Edits to a nanobody against a Sporocytophaga DUF1573 domain-containing protein

Target sequence: MKKVFFACILLCSVNLTQGQYKEEPAIILEISHMKWDQKVINLGKIKLNNPSTATFRFTNNGTSPLIVSDVKASCSCTVAEFTKEPVGPGKSGQVKAQYNASKLGSFSKTVTVYYNEEGGMETLTIEGEVVE

Starting nanobody, with residues numbered sequentially as in the target: DVQLVESGGGSVQAGGSLRLSCAASGRTSSNYFVAWFRQAPGKEREFVVAINVSSGAASYADSVKGRFTISVDNAKDTVYLQMNSLKPEDTAVYYCAAIVFNPEDGTFYNYWGLGTQVTVSS

This is the structural model for those sequences.
Amino acid sequence: MKKVFFACILLCSVNLTQGQYKEEPAIILEISHMKWDQKVINLGKIKLNNPSTATFRFTNNGTSPLIVSDVKASCSCTVAEFTKEPVGPGKSGQVKAQYNASKLGSFSKTVTVYYNEEGGMETLTIEGEVVE
Amino acid sequence: DVQLVESGGGSVQAGGSLRLSCAASGRTSSNYFVAWFRQAPGKEREFVVAINVSSGAASYADSVKGRFTISVDNAKDTVYLQMNSLKPEDTAVYYCAAIVFNPEDGTFYNYWGLGTQVTVSS
Repeated sequence: MKKVFFACILLCSVNLTQGQYKEEPAIILEISHMKWDQKVINLGKIKLNNPSTATFRFTNNGTSPLIVSDVKASCSCTVAEFTKEPVGPGKSGQVKAQYNASKLGSFSKTVTVYYNEEGGMETLTIEGEVVE
Repeated sequence: DVQLVESGGGSVQAGGSLRLSCAASGRTSSNYFVAWFRQAPGKEREFVVAINVSSGAASYADSVKGRFTISVDNAKDTVYLQMNSLKPEDTAVYYCAAIVFNPEDGTFYNYWGLGTQVTVSS
């Protein structure tokens, strides 16, 4: 006498719910997005030994605070400063780069901006020509 | 790793005040920031305020500016959010987050607390 063995078995599924035991503690990061007005500023002709400053402005188009952690100039002839407070969503900040103009001729100097987004690094350029 | 514990949530009537705390423990650098976010039922999480812990410089969302004040007690590794003139619209779960720069790998890490409920009744 065979009895009903309902075993079956539509085996679906290997969809065992194993994922629930391990979860990375990643709250999905809110996005901070740095949008620059200009990444290259030409100071034109500037006089020897007359330091000149370019101001680079950015806006936070994201939903999380945008934080500049550091700004590095390509040489000691350039000094940079930046907005230190967190830049909230929809707000703006700036990076100022001052070139000392101590050498005649054309120049192109970079400033690297580090900030709190994955891969968050931006290169800004000041350029011009030092004349007598 | 940074661990964050919020406290100070509760219920108040409109016009009242509450003070939230965000206590940080674990490994931190001198270059870290704390932010508060809030999320009301059925709404997306929204930014409230962020502060540079070492300098004290802060940026507020427009909806709370002038009513909320963020401050730091570095001796206790604790950030406070003083919430004055509370409105029913401020009802939400409030989360603190730490944004930590790791100079060894040049990246930022975000750490979140579990949140504390704030309820403002009219």

All structures and effects described here are unverified predictions from a structural model rather than measurements.

With A35->V/N52->F in place, the binder is predicted to bind far more loosely than the starting design, which remains the baseline (the best design so far). Binder A35 only grazes target P65, and binder N52 grazes target K84 and P86. The variant has no reliable pose, perhaps because one or both larger side chains crowd the interface.

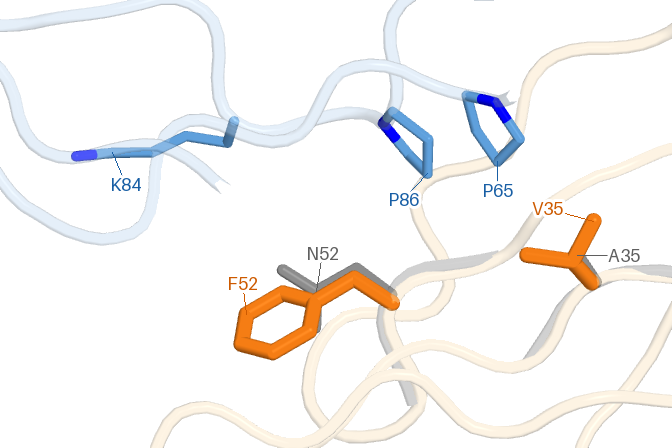
A35->V/N52->F overlaid on the earlier pose near target P65, K84 and P86, with old side chains gray, new ones orange and target residues blue. The close-ups each come from a single predicted structure, whose polar contacts are dashed; the description keeps to bonds found in a majority of the models.

Predicted binding after A57->N/S59->L/I99->V is sharply reduced, and no dependable pose emerges. In the baseline, binder A57 rests against target E85, binder I99 against target I67, and binder S59 hydrogen-bonds to the target backbone at P86 and G88. Leucine lacks serine's hydroxyl, one plausible cause among three edits.

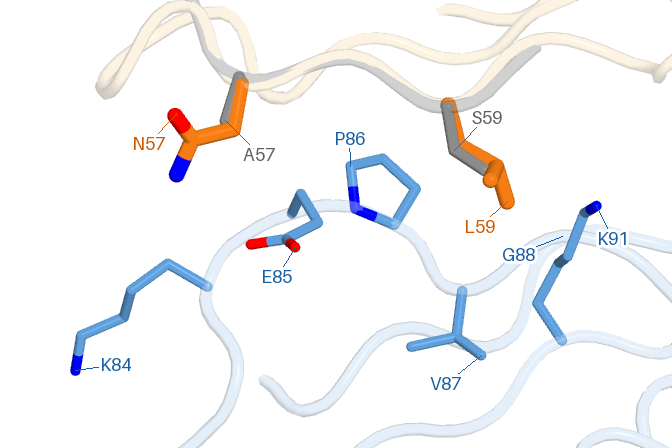
S59->L/A57->N overlaid on the earlier pose near target E85, P86 and G88.

The S55->E/F101->W/Y109->K variant is expected to bind more tightly and becomes the baseline. Binder F101 touches target S69, whereas the larger tryptophan also reaches target Y114, probably adding useful aromatic packing. Binder E55 comes just within reach of the oppositely charged target K84, and binder position 109 has no lasting contact before or after. No edit is isolated.

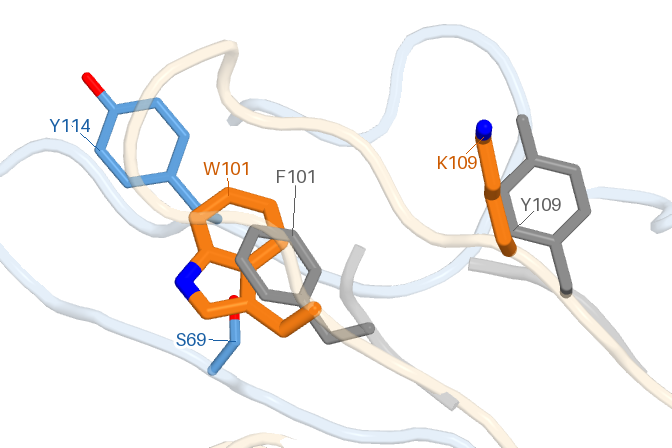
F101->W/Y109->K with target S69 and Y114.

Once F33->Y/A50->K/S59->M is introduced, modelled binding is much looser, with no trustworthy pose. Binder F33 originally lies against target I67 and P86, and binder A50 against target P65 and P86. A long, charged lysine seems ill suited to that nonpolar spot, and methionine removes the binder's S59 hydroxyl.

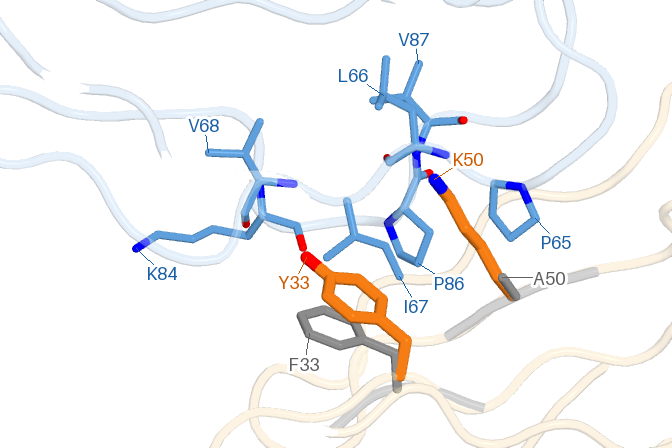
F33->Y/A50->K overlaid on the earlier pose near target P65, I67 and P86.

Computed binding after N52->D/F108->R falls steeply, and the pose is unresolved. In this baseline, binder N52 hydrogen-bonds to the backbone of target K84, while binder F108 covers target I67, S69, Y115 and N116. Aspartate loses the amide donor and arginine puts charge on an uncharged patch, so either could be responsible.

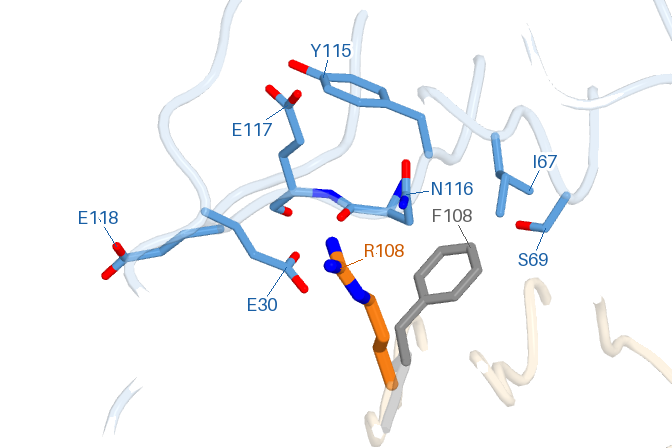
F108->R overlaid on the earlier pose near target I67, S69, Y115 and N116.

The I51->F/E55->H variant is predicted to bind far less tightly than the baseline. Binder position 51 still only brushes target P86, and H55 packs more closely on target K84 than the glutamate does. Elsewhere, binder F37 loses target S64 and binder F108 loses target I67, which may outweigh the local gain.

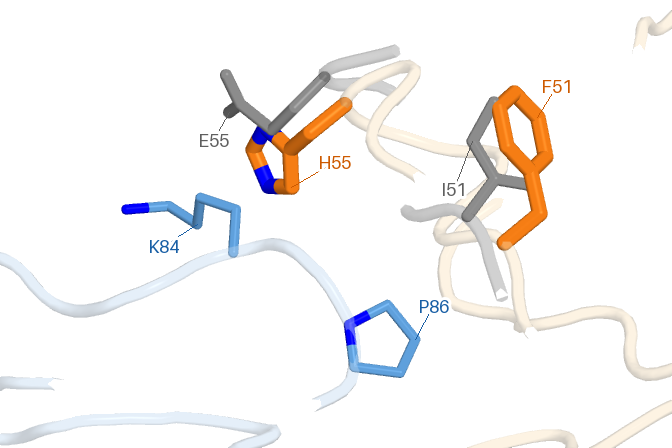
E55->H/I51->F with target K84 and P86.

With F33->I/I51->L/F108->M in place, the binder is expected to hold much more loosely and has no credible pose. Binder I51 contributes little direct contact, but F33 and F108 both bear on target I67. Replacing both rings with aliphatic chains keeps their hydrophobicity while probably sacrificing their fit.

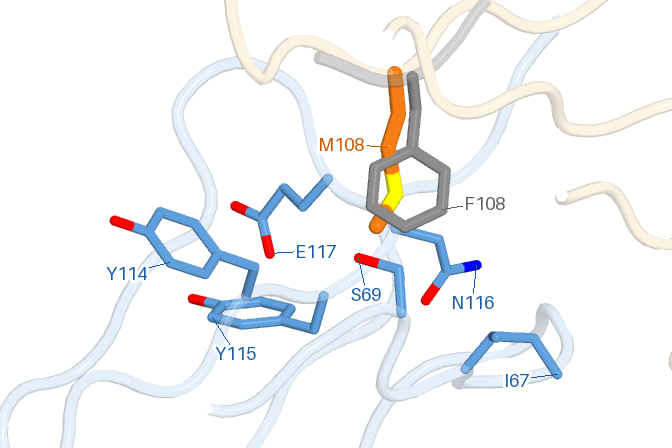
F108->M with target I67, S69, Y115 and N116.

Predicted binding after A58->Y/I99->P/N110->S is greatly reduced. Binder Y58 adds only a glancing touch on target P86 to that on E85, and S110 loses the hydrogen bond that binder N110 makes to target E30. Binder P99 still meets target I67, but the pose moves and binder F108 leaves that residue. Proline may distort CDR3, the loop carrying both.

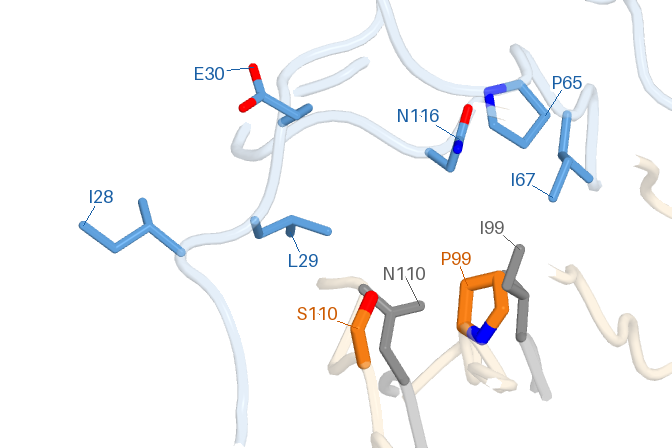
N110->S/I99->P with target E30 and I67.

The F33->L/I99->V/F108->V variant is computed to bind far less tightly than the baseline. The binder shifts: L33 trades target P86 for P65, V99 leaves target I67, and V108 slides to target N116, E117 and E118. Binder W101 also loses target Y114. New contacts from binder N52 and S59 apparently cannot offset three smaller side chains around target I67.

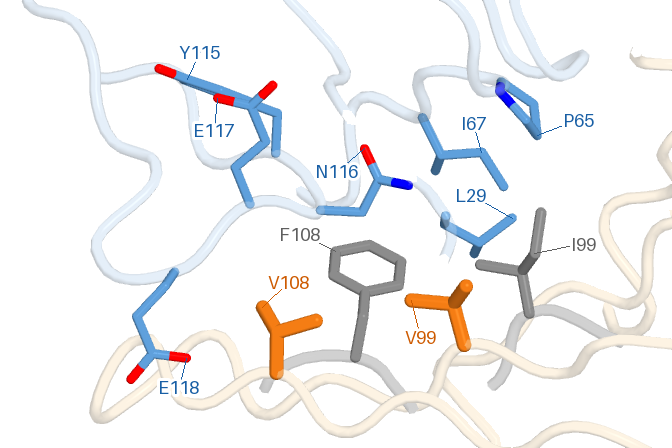
F108->V/I99->V with target I67, N116, E117 and E118.

Once A50->V/S59->R/I99->F is introduced, predicted binding is much looser and no pose can be trusted. All three side chains grow, so their former contacts cannot explain which matters. Valine may crowd target P65 and P86, and arginine may not reproduce the short backbone hydrogen bonds of binder S59.

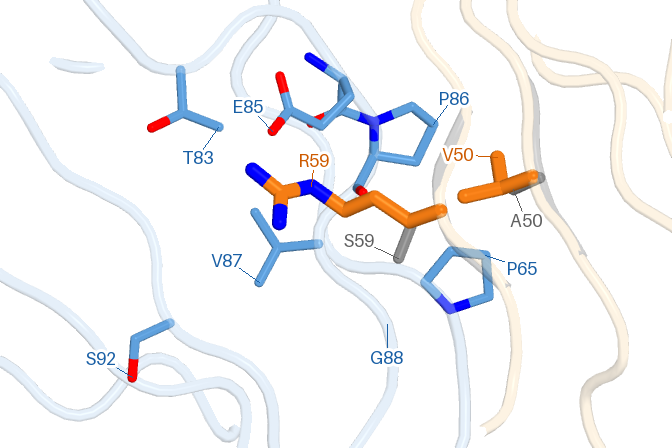
S59->R/A50->V overlaid on the earlier pose near target P65, P86 and G88.

Modelled binding after N52->F/A57->G/F108->L drops sharply, without a reliable pose. The edits remove the binder amide that bonds to target K84, the methyl group against target E85 and the ring over target I67 and Y115. Any of these losses could contribute.

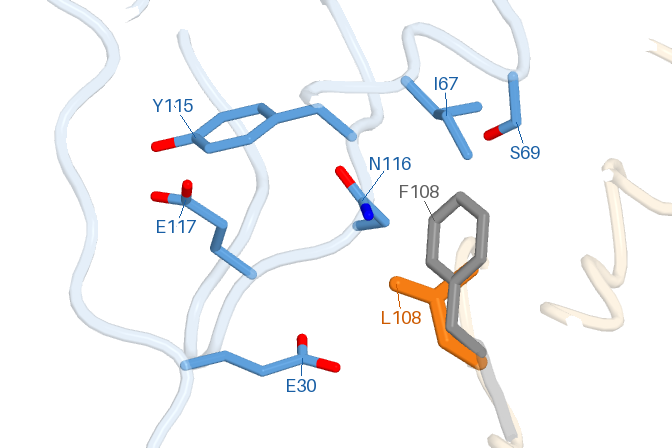
F108->L overlaid on the earlier pose near target I67, S69 and Y115.

The F33->W/I99->Y variant is predicted to bind more tightly, and both edits are carried forward. Binder W33 keeps target I67 and P86 and adds S69, while binder Y99 keeps target I67 and adds P65. Broad rings plausibly cover this largely nonpolar stretch more completely, although the two contributions cannot be separated.

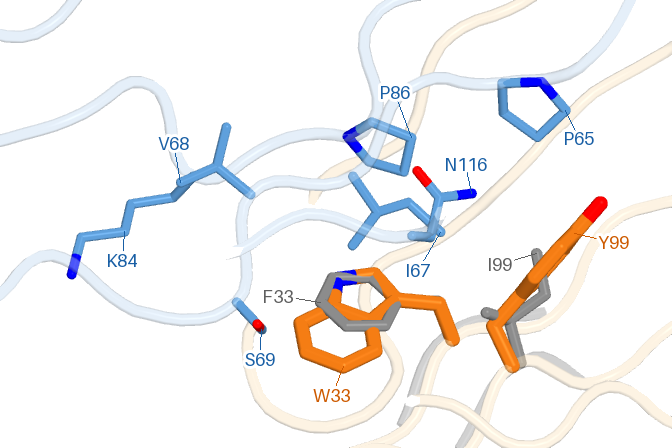
F33->W/I99->Y with target P65, I67, S69 and P86.

With N52->H/F108->H in place, the binder is expected to bind more loosely than the new baseline. Binder H52 loses the backbone bond to target K84. Binder H108 gains a hydrogen bond to target S69 and keeps Y115 and N116, but releases I67, and binder W33 loses target P86. Despite small gains elsewhere, the more polar ring seems a poor trade.

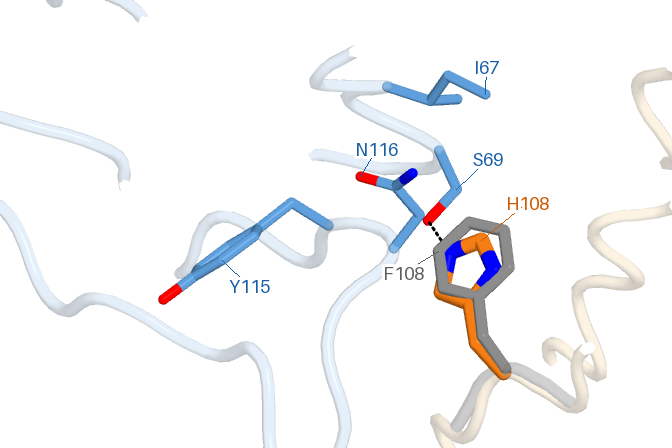
F108->H with target I67, S69, Y115 and N116, the old binder overlaid on the new pose.

Computed binding after W33->I/E55->D/Y99->T is greatly reduced, leaving no dependable pose. Binder E55 only skims target K84, so the likelier cause is the removal of two large rings from target P65, I67, S69 and P86.

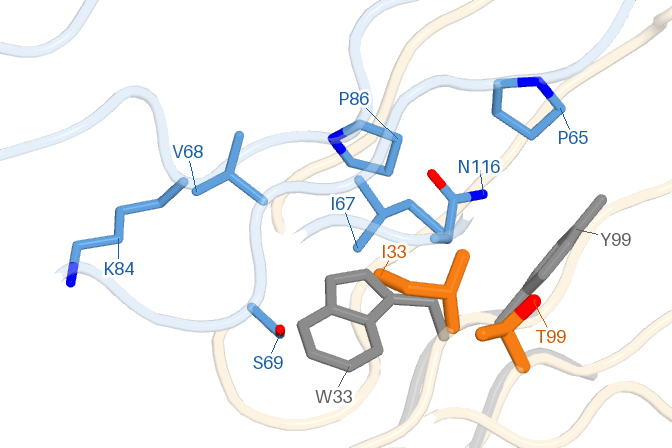
W33->I/Y99->T overlaid on the earlier pose near target P65, I67, S69 and P86.

The I51->L/S59->K/Y99->L variant is predicted to bind far less tightly than the baseline, and its pose is uncertain. Binder I51 is marginal to the interface, but lysine removes the S59 hydroxyl beside the target P86 backbone, and leucine probably covers less of target P65 and I67 than binder Y99 does.

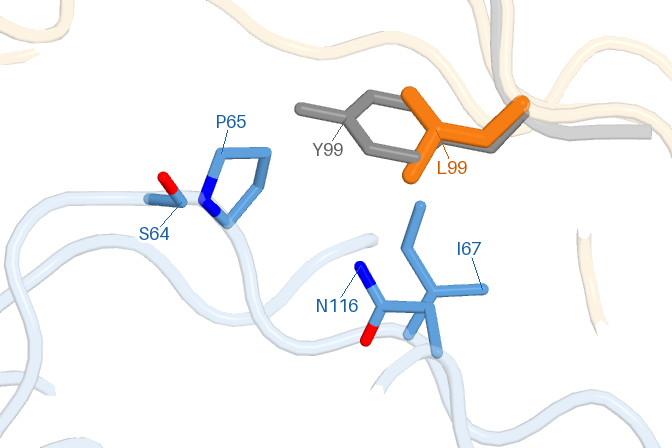
Y99->L overlaid on the earlier pose near target P65 and I67.

Once Y32->K/W33->F/F108->I is introduced, modelled binding is much looser. Binder position 32 has no persistent contact in either form. Binder F33 gives up target S69, and binder I108 gives up target I67 while retaining its other partners. Thinner coverage of this patch may explain the decline, though an indirect effect of the lysine remains possible.

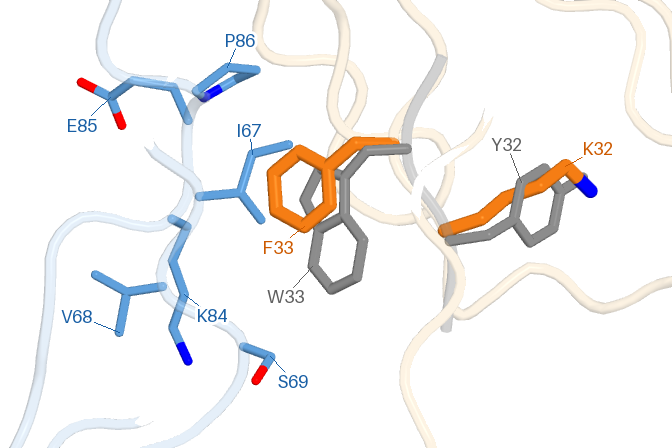
W33->F/Y32->K with target I67, S69 and P86.

Predicted binding after N52->S/A57->L/N110->T is improved, and the edits are kept. Binder L57 extends from target E85 to K84, plausibly lying along the aliphatic parts of their side chains. Binder S52 gives up the backbone bond to target K84, and binder W33 loses target P86, so neither contact appears essential. Binder position 110 has no stable contact in this baseline or the variant.

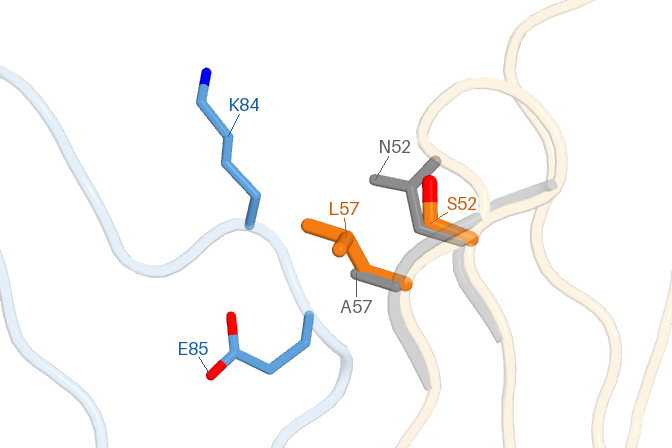
A57->L/N52->S with target K84 and E85, the old binder overlaid on the new pose.

This variant is the best overall, with a confidently modelled interface and far tighter predicted binding than the start. It carries F33->W/N52->S/S55->E/A57->L/I99->Y/F101->W/Y109->K/N110->T.

Final sequence: DVQLVESGGGSVQAGGSLRLSCAASGRTSSNYWVAWFRQAPGKEREFVVAISVSEGLASYADSVKGRFTISVDNAKDTVYLQMNSLKPEDTAVYYCAAYVWNPEDGTFKTYWGLGTQVTVSS

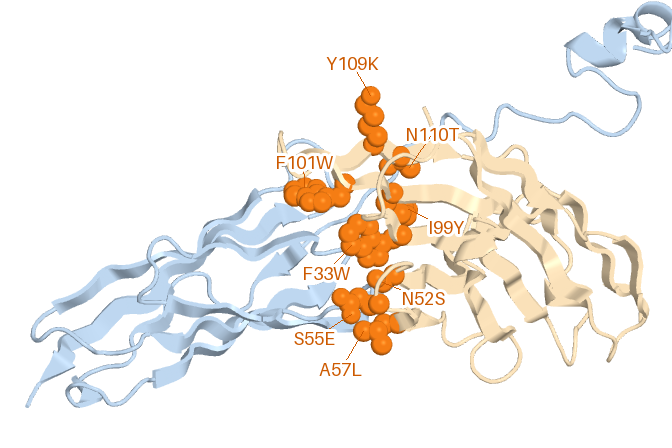
The final complex, with the target pale blue, the binder pale orange and side chains that differ from the start as orange spheres.

The predictions favor broad aromatic coverage of target P65, I67, S69, Y114 and Y115, supplied by binder W33, Y99, W101 and F108. Every variant that replaces F108, or puts a nonaromatic residue at 33 or 99, fares worse, and those that keep a pose repeatedly lose contact between binder position 108 and target I67.

Along the target loop from K84 to P89, the predictions favor small residues at binder positions 50 and 52, serine at 59 for its backbone hydrogen bond to P86, and leucine at 57 against K84 and E85. The binder's unedited framework completes the interface: F37 meets target S64 and P65, F47 meets target P65, G88 and P89, and D62 forms a salt bridge with target K91.

The predictions argue against enlarging binder positions 50 and 59, placing rings at 52, replacing I51, or shrinking the aromatics around target I67. Because every variant combines edits, these preferences are inferences from patterns rather than isolated effects.